# Substitutions in a nanobody designed against a Pontibacter cyclase

The target is a cyclase from Pontibacter.

Target sequence: MGYLLIRHEVNDFDHWKTAYNEHKGAREKAGLRDLYLLQNKYNHNEVVILFETENDHRAQDFIESEDLKKAMERAGVVGMPEIRMLEGESAHV

Starting nanobody (VHH), numbered sequentially along the chain: ELQLVESGGGLVQAGGSLTVSCAASGRTYFISSAAWSRQAPGKERELVAGIELWGKAHYADTVKGRFTISRDNAKNTLYLQMNSLKPEDTAMYYCAASLLSEVVEDSRYTYWGQGTQVTVSG

In silico complex, binder last:
């Protein structure tokens, strides 16, 4: 089971959140499941999202897609996102 | 571990062309931005080309118009096509990668290959 972490700043969180919700179908098609949507407590326009990924190749294709680039532009993402493809184990044994 | 391995270096005549490649091996990692740097004997390493997450390329003035950076993400491979080579292009060429999505200063790249030698004669 893989994970995808995205961190970026946005111009306006409420506008971004609306656009994010409208783009859910593209994430589902890429095999991404939203786990957490987080904001920096001291800068609510810094957003961190964690996804579970079904397939690393499909997640990578989604990240590199023109569709995601345009979606982030429409959503008011500032600059370029930070992106991590991760793997992990349960911390509870 | 992400490992970067360059290949394709060699001896080429001035005015000639050469493509160097950089393959990512080991674990599959997403590479947000990538770059080629070079170091000639007795000189500091310098960034010659970089490519952003969504494909925008950046070039040093000394290579602009002659070099082309590209990336095949399906193969986890970065390329540098070098045309109209000059003796001044003689250097060890290094592949670099970053978790940052933008092209950055040479010192901010996290992953580095061991280099491939390009020698331009005459």
């Amino acid at each position: 089971m893989g994970y995808l972490l995205i961190r970026h700043e946005v111009n306006d969180f409420d506008h971004w959140k609306t656009a994010y919700n409208e783009h859910k179908g593209a994430r589902e098609k890429a095999g991404l499941r939203d786990l957490y949507l987080l904001q920096n407590k001291y800068n609510h326009n810094e957003v961190v999202i964690l996804f579970e990924t079904e397939n690393d190749h499909r997640a990578q294709d989604f990240i590199e897609s023109e569709d995601l680039k345009k979606a982030m532009e429409r959503a008011g993402v500032v600059g370029m996102p930070e992106i991590r493809m991760l793997e992990g184990e349960s911390a509870h044994v | 571990e992400l490992q970067l391995v360059e290949s394709g270096g060699g001896l080429v005549q001035a005015g000639g062309s050469l493509t160097v490649s950089c393959a990512a091996s080991g674990r599959t990692y997403f590479i947000s931005s990538a770059a080629w740097s070079r170091q000639a004997p007795g000189k500091e390493r310098e960034l010659v080309a970089g490519i952003e997450l969504w494909g925008k390329a950046h070039y040093a003035d000394t290579v602009k118009g002659r070099f082309t950076i590209s990336r095949d993400n399906a193969k986890n491979t970065l390329y540098l096509q070098m045309n109209s080579l000059k003796p001044e292009d003689t250097a060890m060429y290094y592949c670099a990668a970053s978790l940052l999505s933008e092209v950055v200063e040479d010192s901010r790249y996290t992953y580095w290959g061991q280099g491939t030698q390009v020698t331009v004669s005459g």

Every structure and every effect on binding described here is computed, not measured.

## 1. I31P + E52S

The I31P + E52S mutant is less likely to bind than the starting sequence, by the model. In the parent, binder Ile31 (CDR1) has no stable partner and Glu52 (CDR2) only grazes target Met80. The mutant cannot be placed reliably on the target, and these sparse contacts do not explain why.

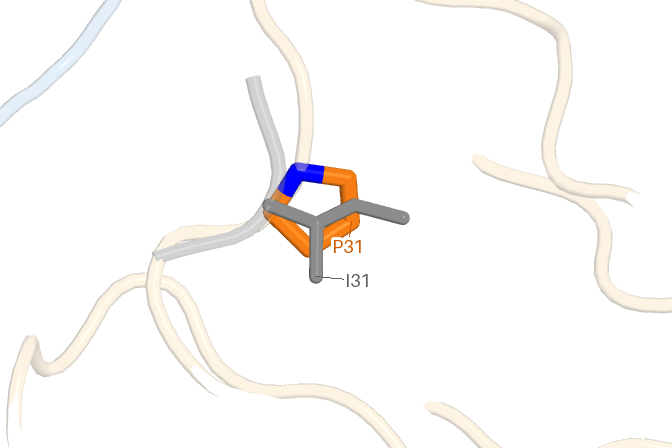
I31P overlaid on the parent pose, with the old side chain gray and the new one orange; target residues, blue in close-ups, are too distant to appear here. Dashes in these pictures mark polar contacts in a single prediction; only those that persist from model to model count as bonds in the text.

## 2. F30R + E102V

With F30R + E102V, the model finds binding less likely. Binder Phe30 (CDR1) rests against target Gln60, Ile63, Ile83 and Met85, and Glu102 (CDR3) against target Met80. No dependable pose emerges for the mutant. A charged arginine may suit the largely nonpolar patch poorly, although its effect cannot be separated from that of the valine.

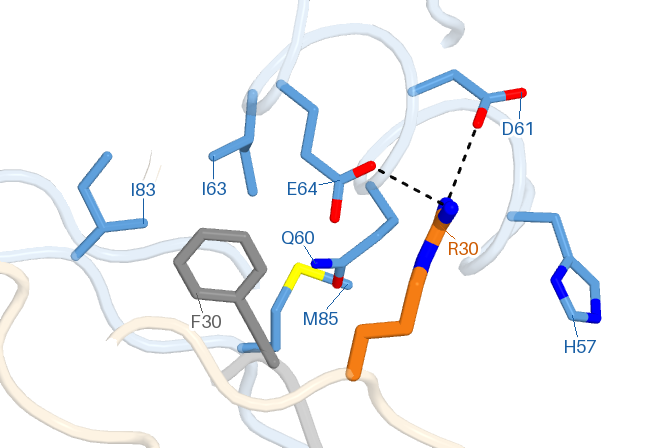
F30R with nearby target residues, including Gln60, Ile63, Ile83 and Met85.

## 3. W54S + S101A

W54S + S101A lowers the predicted likelihood of binding. Binder Trp54 (CDR2) hydrogen-bonds to the backbone of target Ile63 and lies against Glu64, Leu68, Lys69, Met72, Met80 and Pro81. Binder Ser101 (CDR3) touches target Met80 and Pro81 and hydrogen-bonds to the Pro81 backbone. The mutant's placement is uncertain, plausibly because it lacks both the broad indole ring and the Ser101 hydroxyl.

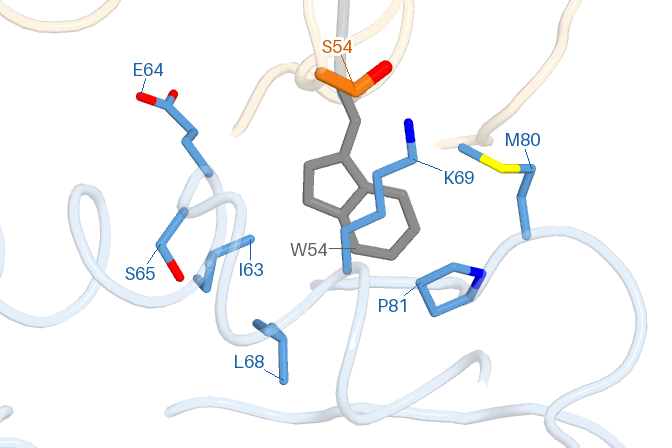
W54S overlaid on the parent pose, near target Ile63, Leu68, Lys69 and Met80.

## 4. F30L + S101F

The model rates F30L + S101F less likely to bind than the parent sequence, and the new contacts remain unresolved. Leucine keeps binder position 30 hydrophobic but removes the ring that met target Ile63, Ile83 and Met85. Phenylalanine at binder position 101 adds bulk and has no hydroxyl to offer target Pro81. Either change could be responsible.

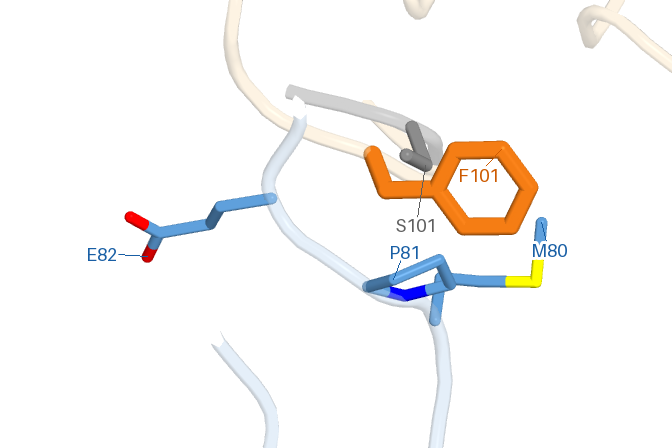
S101F superposed on the parent pose, with target Met80, Pro81 and Glu82.

## 5. L53V + L99K

Binding is predicted to be less likely for L53V + L99K. In the parent, binder Leu53 (CDR2) sits against target Met80 and Pro81, and Leu99 (CDR3) against target Arg84. The mutant has no well-defined pose. Valine may reach less far across the surface, and lysine may be repelled by the positive arginine.

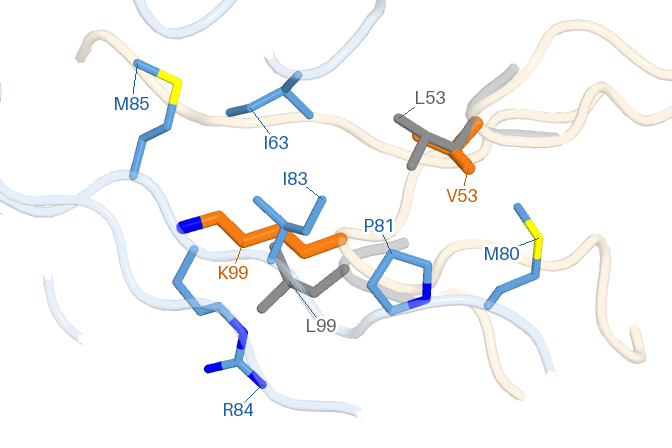
L99K and L53V overlaid on the parent pose, near target Met80, Pro81 and Arg84.

## 6. S33T + S101L

S33T + S101L is less likely to bind, according to the model, which cannot position it with confidence. Binder Ser33 (CDR1) has no persistent target contact, whereas Ser101 bonds to the backbone of target Pro81. Leucine's side chain cannot form that bond, which is the simpler explanation, though threonine might also disturb its own loop.

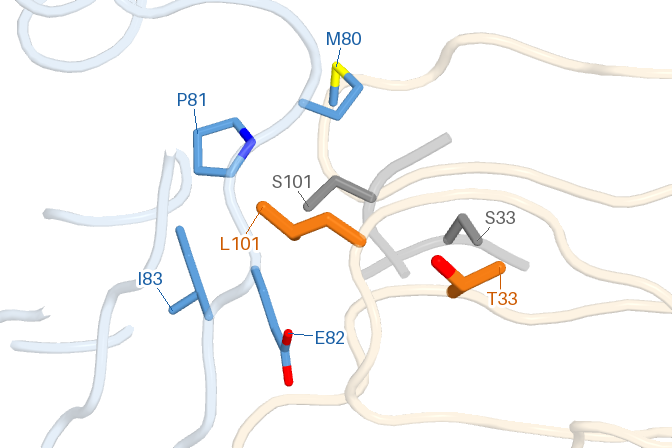
S101L and S33T with target Met80, Pro81, Glu82 and Ile83.

## 7. L99V

The single substitution L99V makes binding less likely in the model. Binder Leu99 leans on target Arg84, while the valine mutant yields no trustworthy pose. The shorter, branched side chain may lose that contact while offering no charge attraction in return.

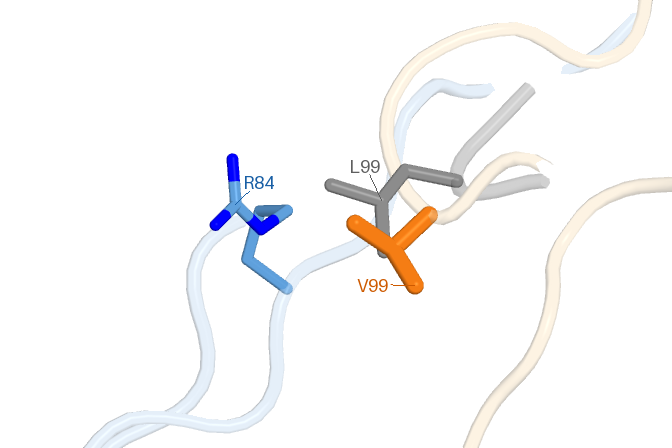
L99V beside target Arg84.

## 8. L99E

The L99E mutant is more likely to bind, by the model, and becomes the parent sequence. Where binder Leu99 simply rested on target Arg84, Glu99 forms a salt bridge with it. As this is the only substitution, the gain belongs to glutamate. Charge complementarity is the probable reason, consistent with the poorer results for neutral valine and for the lysine-containing pair.

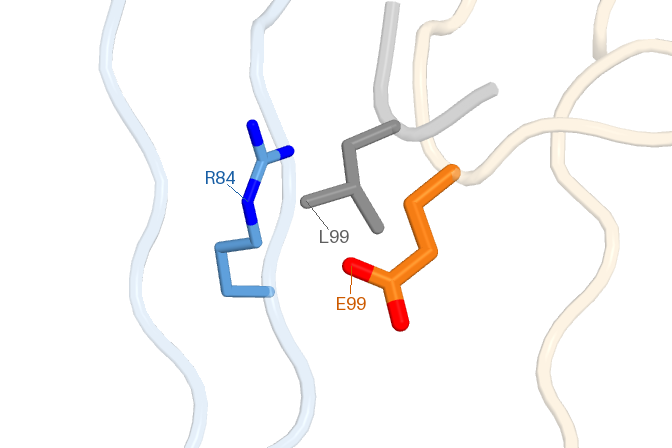
L99E beside target Arg84.

## 9. W54K + E99L

Compared with the new parent sequence, W54K + E99L is predicted to be far less likely to bind. Its pose is undetermined. Restoring binder Leu99 removes the charge that paired with target Arg84, undoing the previous gain. Lysine at binder position 54 probably adds to the cost, since it replaces a flat ring with a flexible cation near target Leu68, Lys69 and Met72.

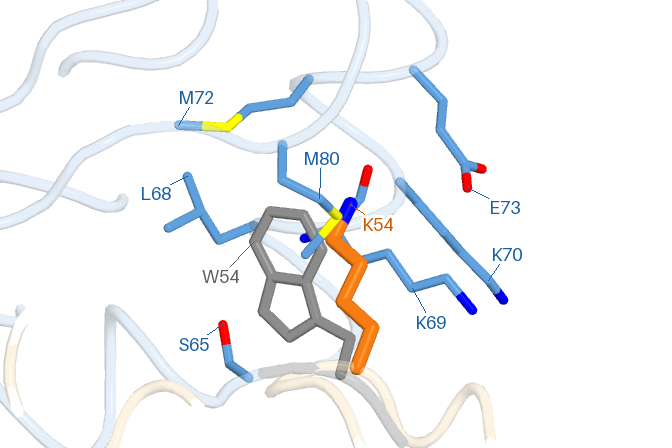
W54K superposed on the parent pose, near target Leu68, Lys69, Met72 and Met80.

## 10. F30G + L100D

F30G + L100D raises the modelled likelihood of binding, and both substitutions are carried forward. Binder Phe30, which in this parent contacts only target Met85, gives way to a glycine whose backbone hydrogen-bonds to target Gln60. Binder Ile31 gains a backbone bond to Gln60 too, and binder Tyr29 now hydrogen-bonds to target Asp56 and touches Met85. In CDR3, Leu100 had no stable partner, but Asp100 forms a salt bridge with target Arg84.

Glycine may let CDR1 settle against the target helix while aspartate strengthens the charge pairing. Their separate contributions are unknown.

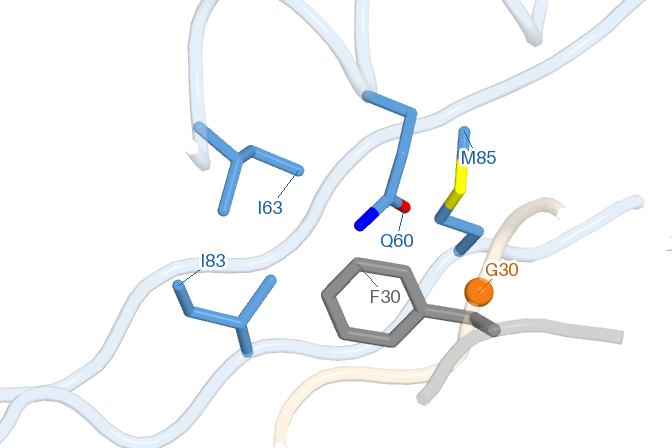
F30G with target Gln60, Ile63, Ile83 and Met85.

## 11. E99D + S101Y

By the model, E99D + S101Y is far less likely to bind. The parent's Glu99 lies along target Arg84 and forms a salt bridge with it, while its Ser101 touches target Met80 and bonds to Pro81. No reliable complex is obtained for the mutant. Aspartate keeps the charge but shortens the reach, and tyrosine probably holds its hydroxyl too far out to stand in for serine.

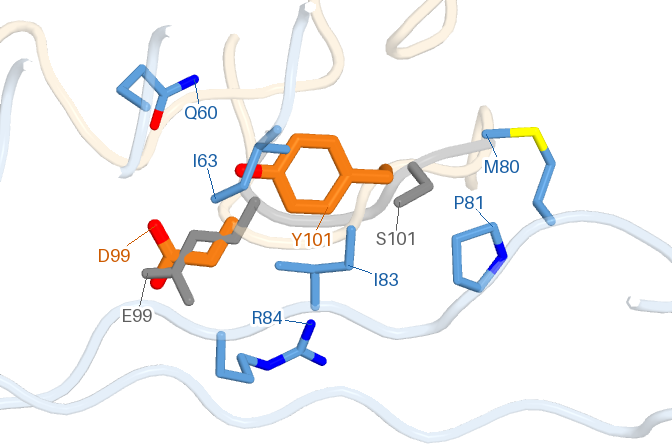
S101Y and E99D with target residues including Met80, Pro81, Ile83 and Arg84.

## 12. S101P + E102R

For S101P + E102R, the computed likelihood of binding falls. Binder Pro101 keeps contact with target Met80 and adds Ile83, but the hydrogen bond to Pro81 is gone. Binder Arg102 rests on Met80 as glutamate did. The missing bond may outweigh the added contact, although the charge reversal could also matter.

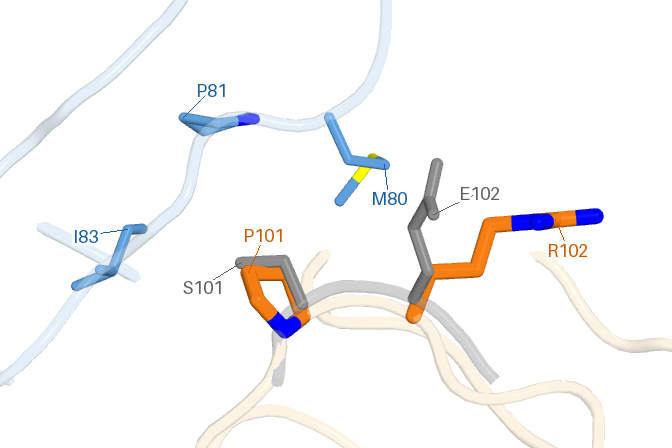
S101P and E102R with target Met80, Pro81 and Ile83.

## 13. W54E + S101W

W54E + S101W leaves the nanobody far less likely to bind in the model, with no clear placement on the target. It replaces the binder side chains that bond to the backbone of target Ile63 and Pro81. Glutamate seems a poor match for the nonpolar surface of target Leu68, Met72 and Met80, and tryptophan may not fit where serine sat.

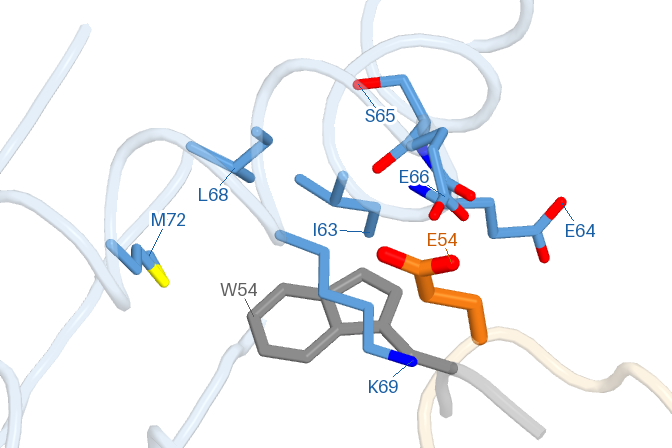
W54E with target residues including Ile63, Glu64, Leu68, Lys69 and Met72.

## 14. S32F + E102F

The model judges S32F + E102F more likely to bind, making it the new parent sequence. Binder Ser32 (CDR1) had no lasting contact, whereas Phe32 lies against target Gln60, Ile63 and Ile83, much of the patch that Phe30 originally covered. Binder Phe102 retains the contact with target Met80, and an aromatic ring may suit methionine better than a carboxylate does.

The gain comes even though binder Tyr29 loses its hydrogen bond to target Asp56, and binder Glu99 its packing and salt bridge with target Arg84. Added nonpolar burial plausibly compensates, but neither phenylalanine is tested alone.

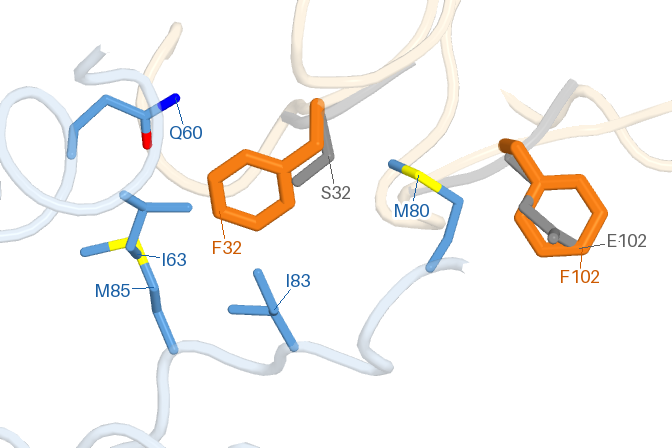
S32F and E102F with target Gln60, Ile63, Met80, Ile83 and Met85.

## 15. G30R + E99N

With G30R + E99N, binding is predicted to be far less likely. The direct contacts change too little to explain this: binder Arg30 keeps the backbone bond to target Gln60, and binder Tyr29 gains one. Binder Glu99 only brushed target Ile83 and Arg84, and Asn99 brushes Ile83. However, binder Arg108 now lies close to target Arg84. Removing an acid while adding a base may leave the binder too positive for this site.

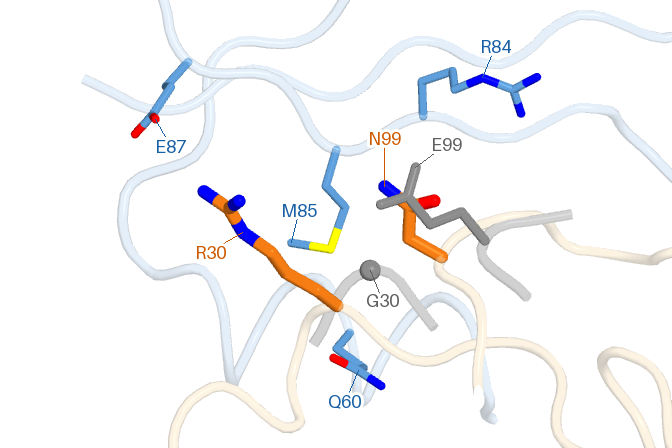
G30R and E99N with target Gln60, Arg84, Met85 and Glu87.

## 16. W54L

W54L alone gives a mutant far less likely to bind, by the model. Binder Leu54 touches target Lys69 and Met80 and bonds to Lys69 through its own backbone, but loses tryptophan's bond to Ile63 and its contacts with Glu64, Leu68, Met72 and Pro81. Binder Glu52 gains contact with target Met80, while binder Leu53 loses target Glu64. Hydrophobicity thus appears insufficient here without the indole's breadth and hydrogen-bond donor.

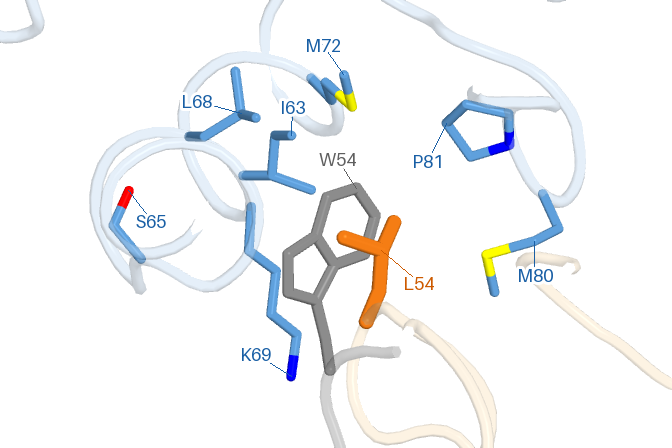
W54L with target residues including Ile63, Leu68, Lys69, Met72 and Met80.

## Final design

The best design is mutant 14, which carries F30G + S32F + L99E + L100D + E102F relative to the start. By the model, it is far more likely to bind than the starting sequence, and its interface is predicted with moderate confidence.

Final sequence: ELQLVESGGGLVQAGGSLTVSCAASGRTYGIFSAAWSRQAPGKERELVAGIELWGKAHYADTVKGRFTISRDNAKNTLYLQMNSLKPEDTAMYYCAASEDSFVVEDSRYTYWGQGTQVTVSG

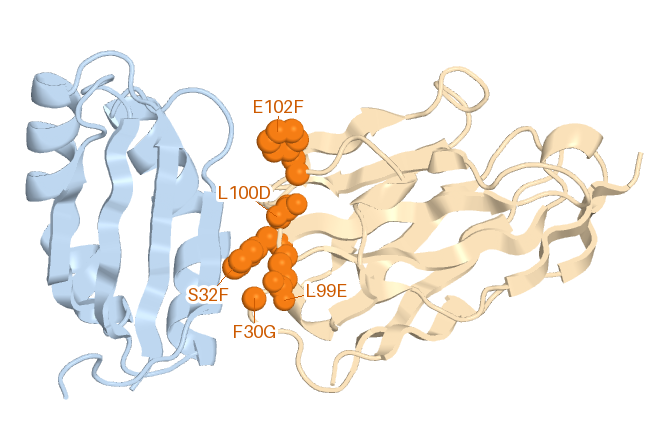
The final complex, with the target pale blue, the binder pale orange and side chains that differ from the start as orange spheres.

## What the predictions favor

In CDR2, the predictions favor binder Trp54, which spans the target surface from Glu64 to Pro81 and bonds to the Ile63 backbone. Binder Leu53 packs alongside, and framework Asn73 hydrogen-bonds to target Glu64. In CDR1, they favor Gly30, with the loop backbone bonding to target Gln60, and an aromatic Phe32 over target Ile63 and Ile83, while binder Tyr29 rests on target Asp56 and Gln60.

In CDR3, the preferred pattern is acidic residues at positions 99 and 100 near target Arg84, with Asp100 holding the final salt bridge. These are followed by a small hydrogen-bonding Ser101 at target Pro81 and Phe102 against target Met80.

The predictions disfavor replacing binder Trp54 or Ser101 and adding positive charge at binder positions 30, 99 or 102. Only positions 54 and 99 are tested by single substitutions, so the other preferences are inferred from paired changes and modelled contacts.